# Shaping a minibinder against NAD(P)H-dependent oxidoreductase subunit E

This site poses a problem of mixed chemistry. Its helices and loops set leucine, isoleucine and aromatic side chains among glutamines, a glutamate and a histidine. A binder has to cover the greasy groups without stranding the polar ones, which need partners once their water is displaced.

The target is NAD(P)H-dependent oxidoreductase subunit E from a Dehalococcoidia bacterium, possibly just one domain of it, and the binder is a 94-residue miniprotein. All structures and effects on binding here are computational judgments from predicted complexes, not measurements.

Target sequence: MERVEMMTTVAVDKADEIVDKYEGKSNALIQILLEIQHEDRWLSKEVLTRVGERLATPLSQIYQIATFYKAFSLAPRGQHMVTACMGR

Starting binder: SPIRIEIEPLGPDAEDGSGPVRIRIFAPDGRMIVEVEAPNEDLADNYLLAALAAIAEQDPELFERIRQALPPEQQENAERIGRLVAKIKAERQQ

A model of the two together, with the target as the first chain:
Amino acid sequence: MERVEMMTTVAVDKADEIVDKYEGKSNALIQILLEIQHEDRWLSKEVLTRVGERLATPLSQIYQIATFYKAFSLAPRGQHMVTACMGR
Amino acid sequence: SPIRIEIEPLGPDAEDGSGPVRIRIFAPDGRMIVEVEAPNEDLADNYLLAALAAIAEQDPELFERIRQALPPEQQENAERIGRLVAKIKAERQQ
Repeated sequence: MERVEMMTTVAVDKADEIVDKYEGKSNALIQILLEIQHEDRWLSKEVLTRVGERLATPLSQIYQIATFYKAFSLAPRGQHMVTACMGR
Repeated sequence: SPIRIEIEPLGPDAEDGSGPVRIRIFAPDGRMIVEVEAPNEDLADNYLLAALAAIAEQDPELFERIRQALPPEQQENAERIGRLVAKIKAERQQ
């Protein structure tokens, strides 16, 4: 428990650094998520919650965008048909 | 640019950007390569940038053509995404 709590705190601190790098701008959401995932290889709920707080963006929308990005990356090459559902 | 980008409101009275929006991107041959629907403009923009990030990773030549066709206010963000994706991709290959 202490080690998991410590790793979570470090990951959130790193996310804050990346958000600061982009000056907390909501139009940098994708860049912020890409950098965080590259550093941690995992977008945890705690990290995404913190990003949402900093960018004033609902966590549900952040999850939708992160899930959408991963789903698009699995599309066959040469076929870039992307359909995003409405926020429900 | 031969890439075509269409942004279409999907509901009545979507002038304030609060209603659902569809964004489509067409290749020069008329084939639709991206379609995004979202409940409002802000979310549609974020989905578009996410799609562009994936395209930048998988097909950089297509990404660059799309980036050049974007409205000016989005070209800089797309360029930053392209550079970031290329950097991450290069670091993974080492």

Every replacement is in the binder, and each design is compared with the current lead, initially the starting sequence.

## Design 1

Val34→Tyr with Glu35→Lys is predicted to weaken binding. Both sit on the binder's third strand, where Val34 grazes target His80 and Val82, and Glu35 pairs backbone to backbone with that valine. Neither new residue keeps a steady contact. The pose shifts, and binder Met32 and Glu37 also lose their partners. Lysine has the same backbone groups as glutamate, so the broken pairing probably reflects a displaced strand. The starting design remains the lead.

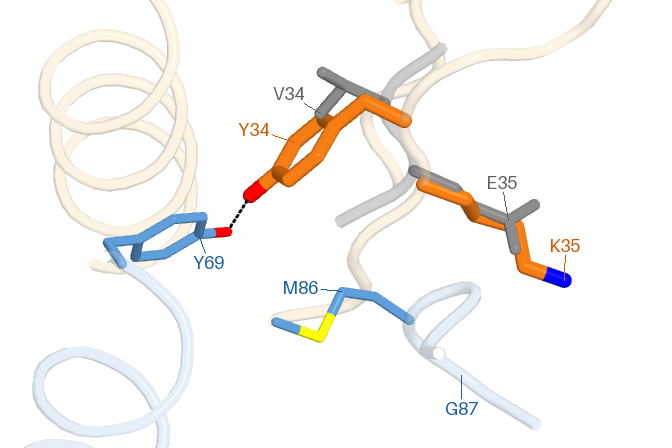
Glu35→Lys and Val34→Tyr near target Tyr69, Met86 and Gly87, with the old binder laid onto the new pose (old side chains gray, new ones orange, target residues blue). These views use one predicted model apiece and draw its polar contacts as dashes; the description keeps to bonds found in a majority of the models.

## Design 2

Arg31→Phe, Leu43→Ala and Glu91→Arg together leave predicted binding about the same. In a binder loop, Phe31 packs against target Gly78 and Gln79, where arginine only brushed the glycine. On helix 3, Arg91 still hydrogen-bonds to target His38, now through its backbone, and adds a salt bridge to target Asp40. On helix 1, however, Ala43 gives up most of leucine's packing against target Gln61 and Ile65. Gains and losses may cancel, and none of these replacements is kept.

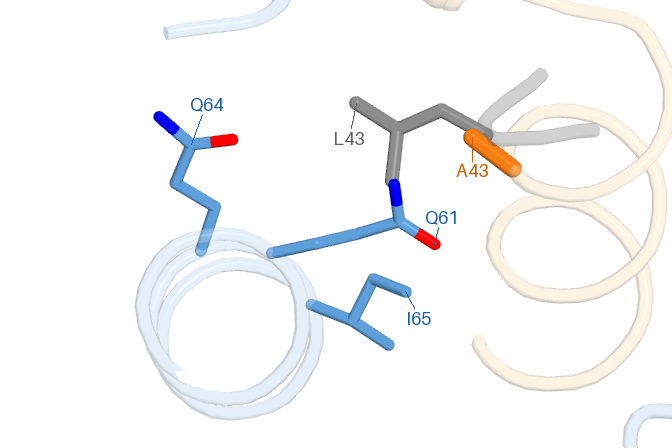
Leu43→Ala with target Gln61, Gln64 and Ile65.

## Design 3

The calculation disfavors Ile88→Tyr combined with Glu91→Met. On helix 3, Ile88 packs against target Leu34 and His38, whereas tyrosine only skims the histidine. Met91 rests against His38 but lacks glutamate's hydrogen bond. A salt bridge appears between binder Asp59 and target Arg77, yet it apparently cannot make up for the poorer fit at this end of the helix.

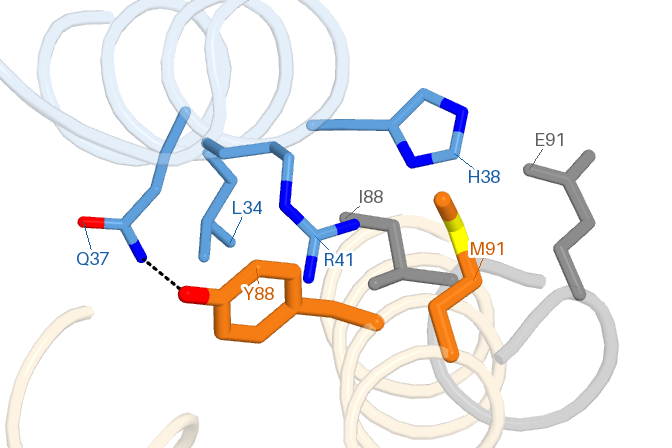
Ile88→Tyr and Glu91→Met with target Leu34, Gln37, His38 and Arg41.

## Design 4

With Val34→Ile, Ala51→Asp and Leu62→Lys, the binder is predicted to bind far more weakly. No reliable pose emerges, so only the old contacts offer clues. Ala51 on helix 1 packs against target Phe68 and Val82, Leu62 on helix 2 lies against target His80, and strand residue Val34 makes only light contact. Burying aspartate among nonpolar groups is a plausible cost, although the other replacements may contribute.

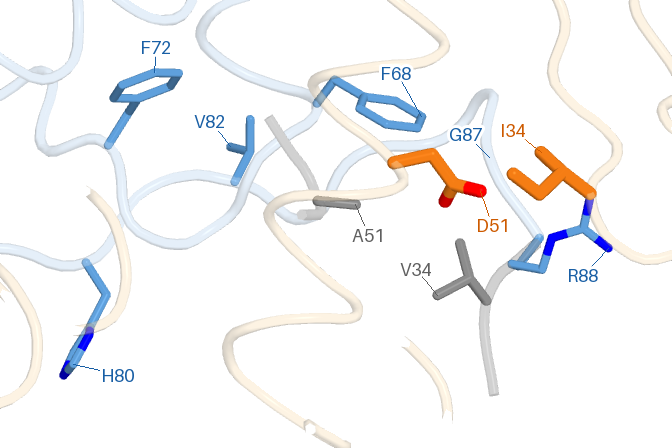
Ala51→Asp and Val34→Ile with target residues including Phe68, Phe72, His80 and Val82.

## Design 5

Ala38→Ile plus Leu84→Gln is predicted to bind worse. Binder Leu84, on helix 3, spans target Gln31, Leu34 and Glu35. Glutamine hydrogen-bonds to the backbone of Gln31 and packs there, but lets go of the other two. On the binder's strand, Ile38 loses alanine's faint contact with target Met86. The new hydrogen bond seems a poor trade for leucine's broader coverage, though contacts also slip at binder Met32, Glu37 and Leu43.

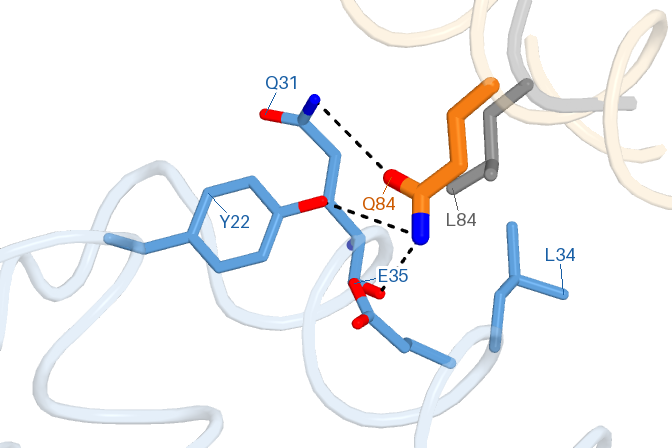
Leu84→Gln with target Tyr22, Gln31, Leu34 and Glu35.

## Design 6

Combining Ala38→Ile, Leu62→Pro and Leu84→Lys is predicted to weaken binding sharply, and the complex cannot be placed with confidence. Lysine would bring a charge to where leucine covers target Leu34. Proline removes the leucine that meets target His80 and may distort helix 2. Either could matter, as could the bulkier Ile38 near target Met86.

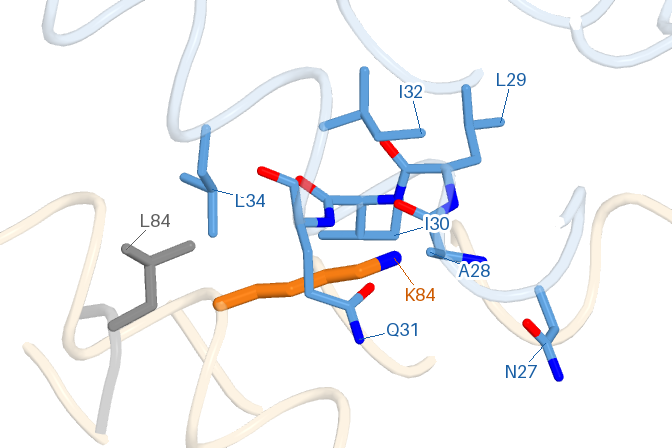
Leu84→Lys, laid onto the earlier design's pose, with target residues including Ile30, Gln31 and Leu34.

## Design 7

Glu37→Arg, Pro39→Val and Ala50→Pro are strongly disfavored by the calculation, which finds no dependable pose. In the lead, Glu37 pairs with the backbone of target Ala84, loop residue Pro39 lies against target Met86 and Gly87, and Ala50 meets target Phe68 and Tyr69. Proline within helix 1 is the natural suspect because it cannot donate a helical hydrogen bond, but its effect is not isolated.

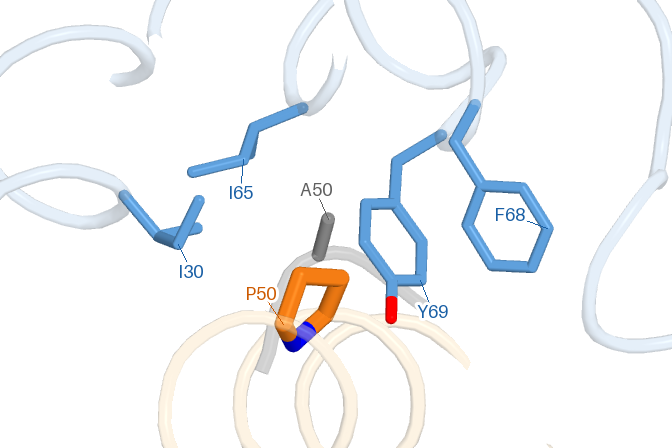
Ala50→Pro with target Ile30, Ile65, Phe68 and Tyr69.

## Design 8

Predicted binding is much worse with Val36→Ile, Ala50→Gln and Leu62→Glu. Again there is no trustworthy pose. Glutamine suits a helix, so the trouble at position 50 may be fitting a longer, polar group against target Phe68 and Tyr69. The design also puts a charge in place of the leucine at target His80 and enlarges a strand residue that skims target Phe68 and Ala84, so the cause remains uncertain.

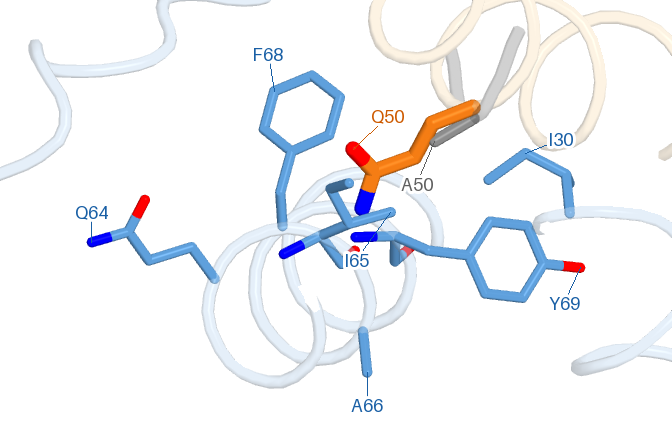
Ala50→Gln, laid onto the earlier design's pose, with target residues including Ile30, Ile65, Phe68 and Tyr69.

## Design 9

Pro39→Ala together with Ala54→Leu is predicted to bind more weakly. On helix 1, Leu54 meets the same target residues as alanine, Tyr69 and Phe72, so its extra bulk finds no new partner. Ala39 retains only a trace of proline's contact with target Met86 and none with Gly87. Binder Met32 and Glu37 lose contacts too, suggesting a looser strand and loop.

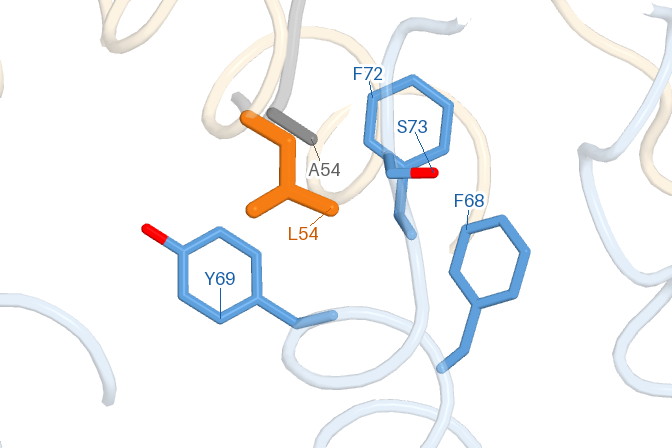
Ala54→Leu with target Phe68, Tyr69, Phe72 and Ser73.

## Design 10

The set Glu37→Gln, Leu62→Ile and Glu91→Ile is disfavored by the calculation. Gln37 loses the backbone pairing with target Ala84 and just grazes Met86. Ile62 no longer holds target His80, and Ile91 cannot make glutamate's hydrogen bond to target His38. Binder Val36 gains packing on target Phe68, while helix 1 sheds some contacts. With losses so scattered, no single replacement can be blamed.

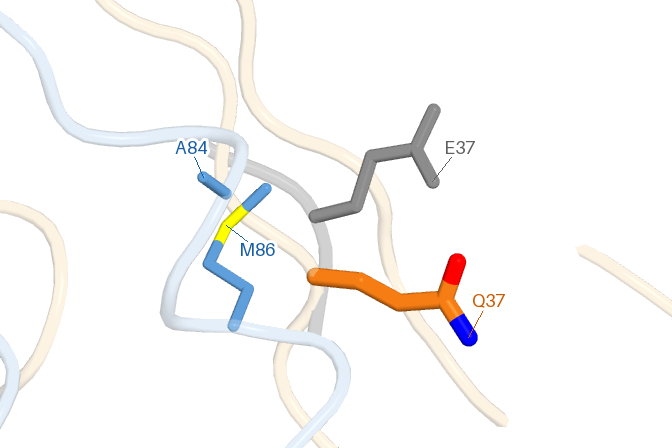
Glu37→Gln with target Ala84 and Met86.

## Design 11

Val36→Thr and Leu84→Ile are predicted to weaken binding. Thr36 lies more fully against target Phe68 than valine does. Ile84 keeps target Gln31 and Leu34 but drops Glu35, and nearby binder Ile88 loses Leu34. Isoleucine branches closer to the backbone than leucine and is less comfortable in a helix, which may unsettle this face.

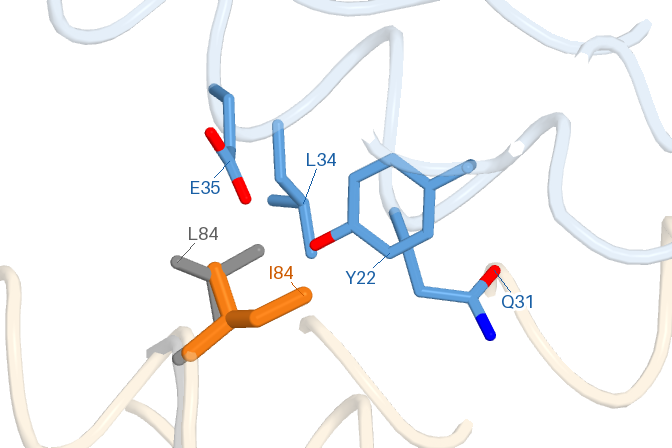
Leu84→Ile with target Tyr22, Gln31, Leu34 and Glu35.

## Design 12

Glu37→Phe with Leu49→Tyr is predicted to bind more tightly, and this design becomes the current lead. Tyr49 on helix 1 packs against target Ile30, as leucine did, perhaps offering it a broader surface. Phe37 has no steady target contact, so the backbone pairing with target Ala84 appears dispensable. Binder Leu43 and Tyr47 also lose target Ile65 and Gln64, respectively. The contacts do not explain the gain, and both replacements are carried forward.

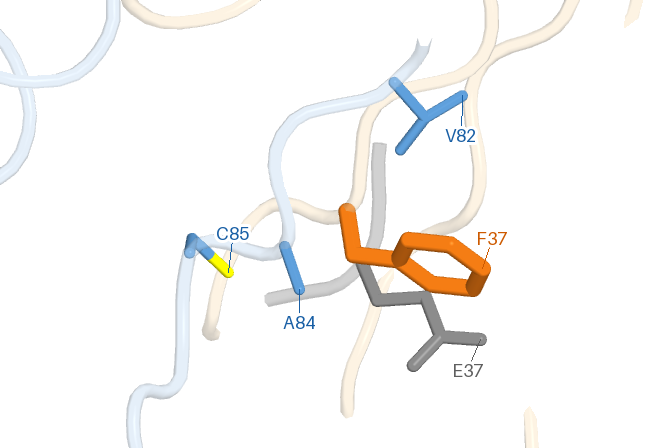
Glu37→Phe with target Val82, Ala84 and Cys85.

## Design 13

Against the new lead, Ala27→Asp plus Leu84→Ile is predicted to bind worse. Binder position 27 is in a loop and has no steady target contact in either form. Ile84 keeps all of leucine's partners this time, target Gln31, Leu34 and Glu35, so the contacts give no clear reason. The repeated setback with isoleucine hints at a preference for leucine's shape, although Asp27 could act through the binder's fold.

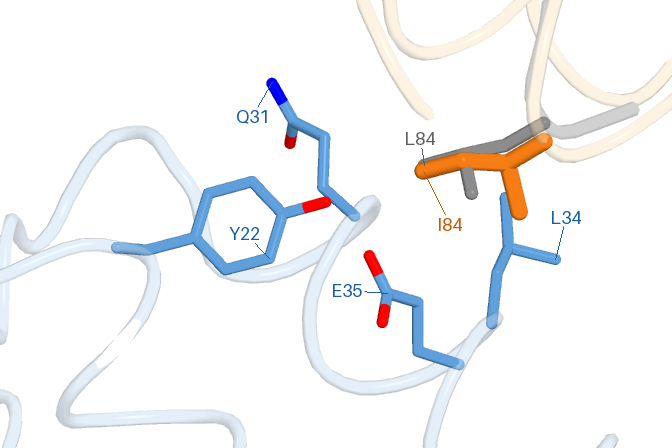
Leu84→Ile alongside target Tyr22, Gln31, Leu34 and Glu35.

## Design 14

Gly17→Pro, Ala54→Gln and Arg80→Thr are predicted to strengthen binding, and all three enter the current lead. Ala54 lies against target Tyr69, Phe72 and Ser73. Glutamine keeps Tyr69 and reaches Lys70, hydrogen-bonding to its backbone, something leucine's side chain could not do. On helix 3, Thr80 packs against target Tyr22 and Gln31, where arginine had no steady partner. Pro17 stays off the interface and may stiffen its loop.

The pose shifts as well: binder Asn46 and Ala50 gain target Ile65, while Ala51 eases away from target Phe68. The credit belongs to the combination.

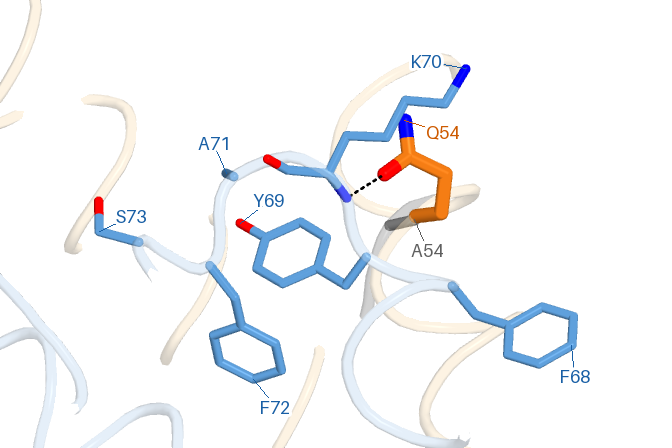
Ala54→Gln with target residues including Tyr69, Lys70, Phe72 and Ser73.

## Design 15

Ala51→Tyr paired with Val85→Gln is predicted to bind far worse. Tyr51 only brushes target Phe68, just as alanine now does. On helix 3, Val85 packs between target Leu34 and Tyr69; glutamine keeps the first contact and turns the second into a hydrogen bond. Meanwhile binder Asn46 and Ala50 lose target Ile65, and Tyr47 loses its hydrogen bond to target Gln61. The added bulk may unseat helix 1.

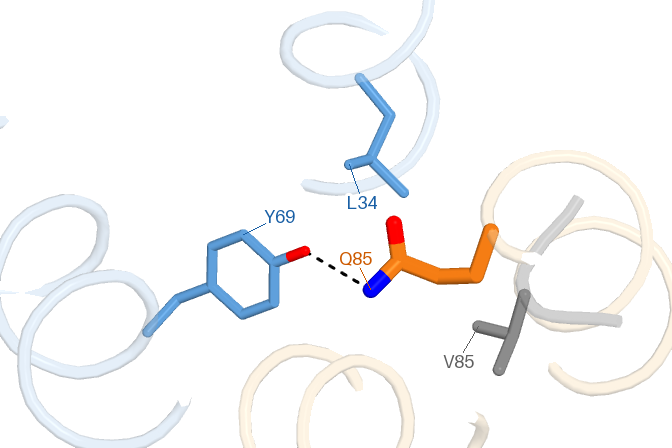
Val85→Gln with target Leu34 and Tyr69.

## Design 16

The calculation heavily disfavors Ala50→Lys with Ala51→Asn and yields no credible pose. In the lead, Ala50 nestles among target Ile30, Ile65 and Phe68, with Ala51 at the edge of that phenylalanine. A long charged side chain and an amide would probably find little room and few polar partners there, consistent with the earlier designs that changed these alanines.

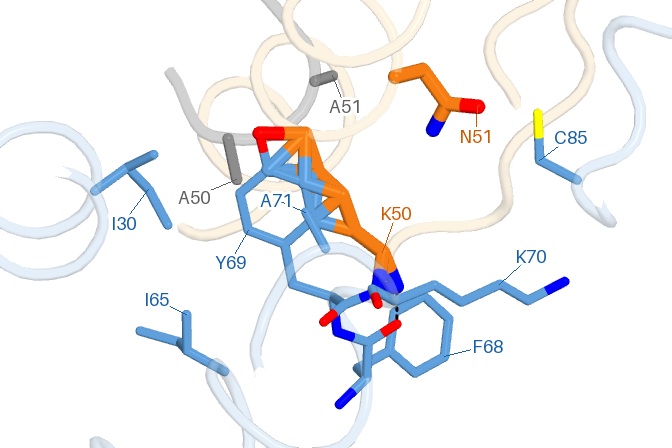
Ala50→Lys and Ala51→Asn with target residues including Ile30, Ile65, Phe68 and Tyr69.

## Design 17

Asp45→Pro, Tyr47→Phe and Tyr49→His, all on helix 1, are predicted to weaken binding greatly. Proline loses aspartate's hydrogen bond to target Asn27. Phe47 lacks the hydroxyl, loses the hydrogen bond to target Gln61, and packs against Gln64 and Ile65 instead of Ile65 and Phe68. His49 keeps target Ile30 and bonds to the backbone of Asn27, apparently without compensating. The lost polar anchors are a plausible cause, as is strain from proline.

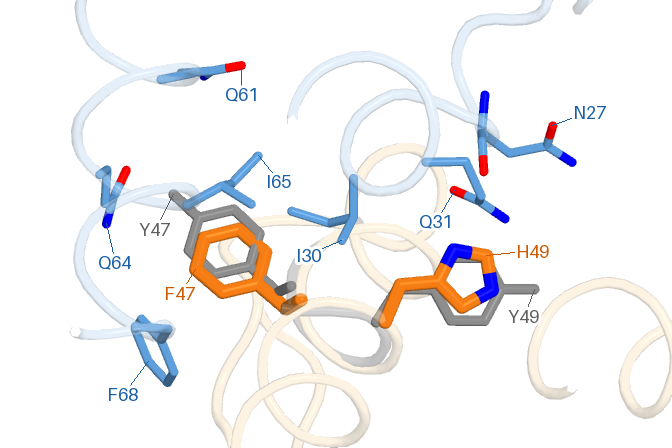
Tyr47→Phe and Tyr49→His with target residues including Asn27, Ile30, Gln61, Ile65 and Phe68.

## Design 18

With Asp45→Asn and Ala51→Leu, the design is predicted to bind much more weakly. Leu51 goes well beyond alanine's light touch, packing against target Phe68, Phe72 and Val82. But the pose shifts, Asn45 loses aspartate's hold on target Asn27, binder Asn46 leaves Asn27 too, and Tyr47 loses its bond to target Gln61. Extra hydrophobic contact may count for little when the polar anchors come loose, though either replacement could drive the shift.

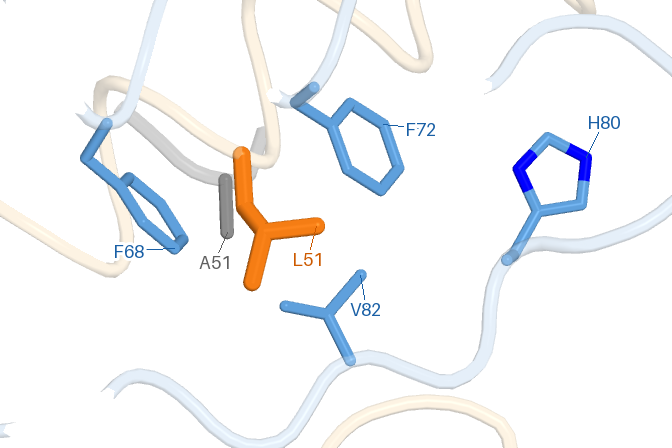
Ala51→Leu with target Phe68, Phe72, His80 and Val82, the old binder laid onto the new pose.

## The best design and what the target wants

Design 14 is the best overall, carrying Gly17→Pro, Glu37→Phe, Leu49→Tyr, Ala54→Gln and Arg80→Thr. It is predicted to bind far better than the start, with a confidently modelled interface.

Final binder: SPIRIEIEPLGPDAEDPSGPVRIRIFAPDGRMIVEVFAPNEDLADNYLYAALAQIAEQDPELFERIRQALPPEQQENAETIGRLVAKIKAERQQ

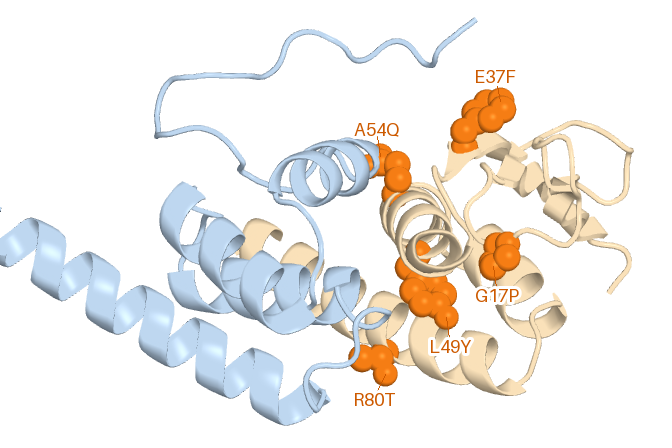
The whole final complex, with the target pale blue, the binder pale orange and the side chains that differ from the start as orange spheres.

The predictions favor an interface carried mainly by binder helices 1 and 3; the starting strand pairing is absent from the final model. Because replacements always come in groups, preferences at single positions are inferences.

On helix 1, they favor small alanines at 50 and 51, facing the target's Ile30, Ile65 and Phe68 patch, with Tyr49 covering Ile30. Polar side chains surround this center: Asp45 bonds to target Asn27, Asn46 to the backbone of Ser26, Tyr47 to Gln61, Gln54 to the backbone of Lys70, and Glu57 to Tyr69.

On helix 3, they favor compact Thr80 against target Tyr22 and Gln31, and aliphatic Ile81, Leu84, Val85 and Ile88 around target Leu34. Position 91 seems to need a hydrogen-bonding partner for target His38, supplied here by glutamate.

The calculations argue against enlarging or charging positions 50 and 51, putting proline into the helices, replacing Leu84 even with isoleucine, and giving up the hydrogen bonds of Asp45 and Tyr47.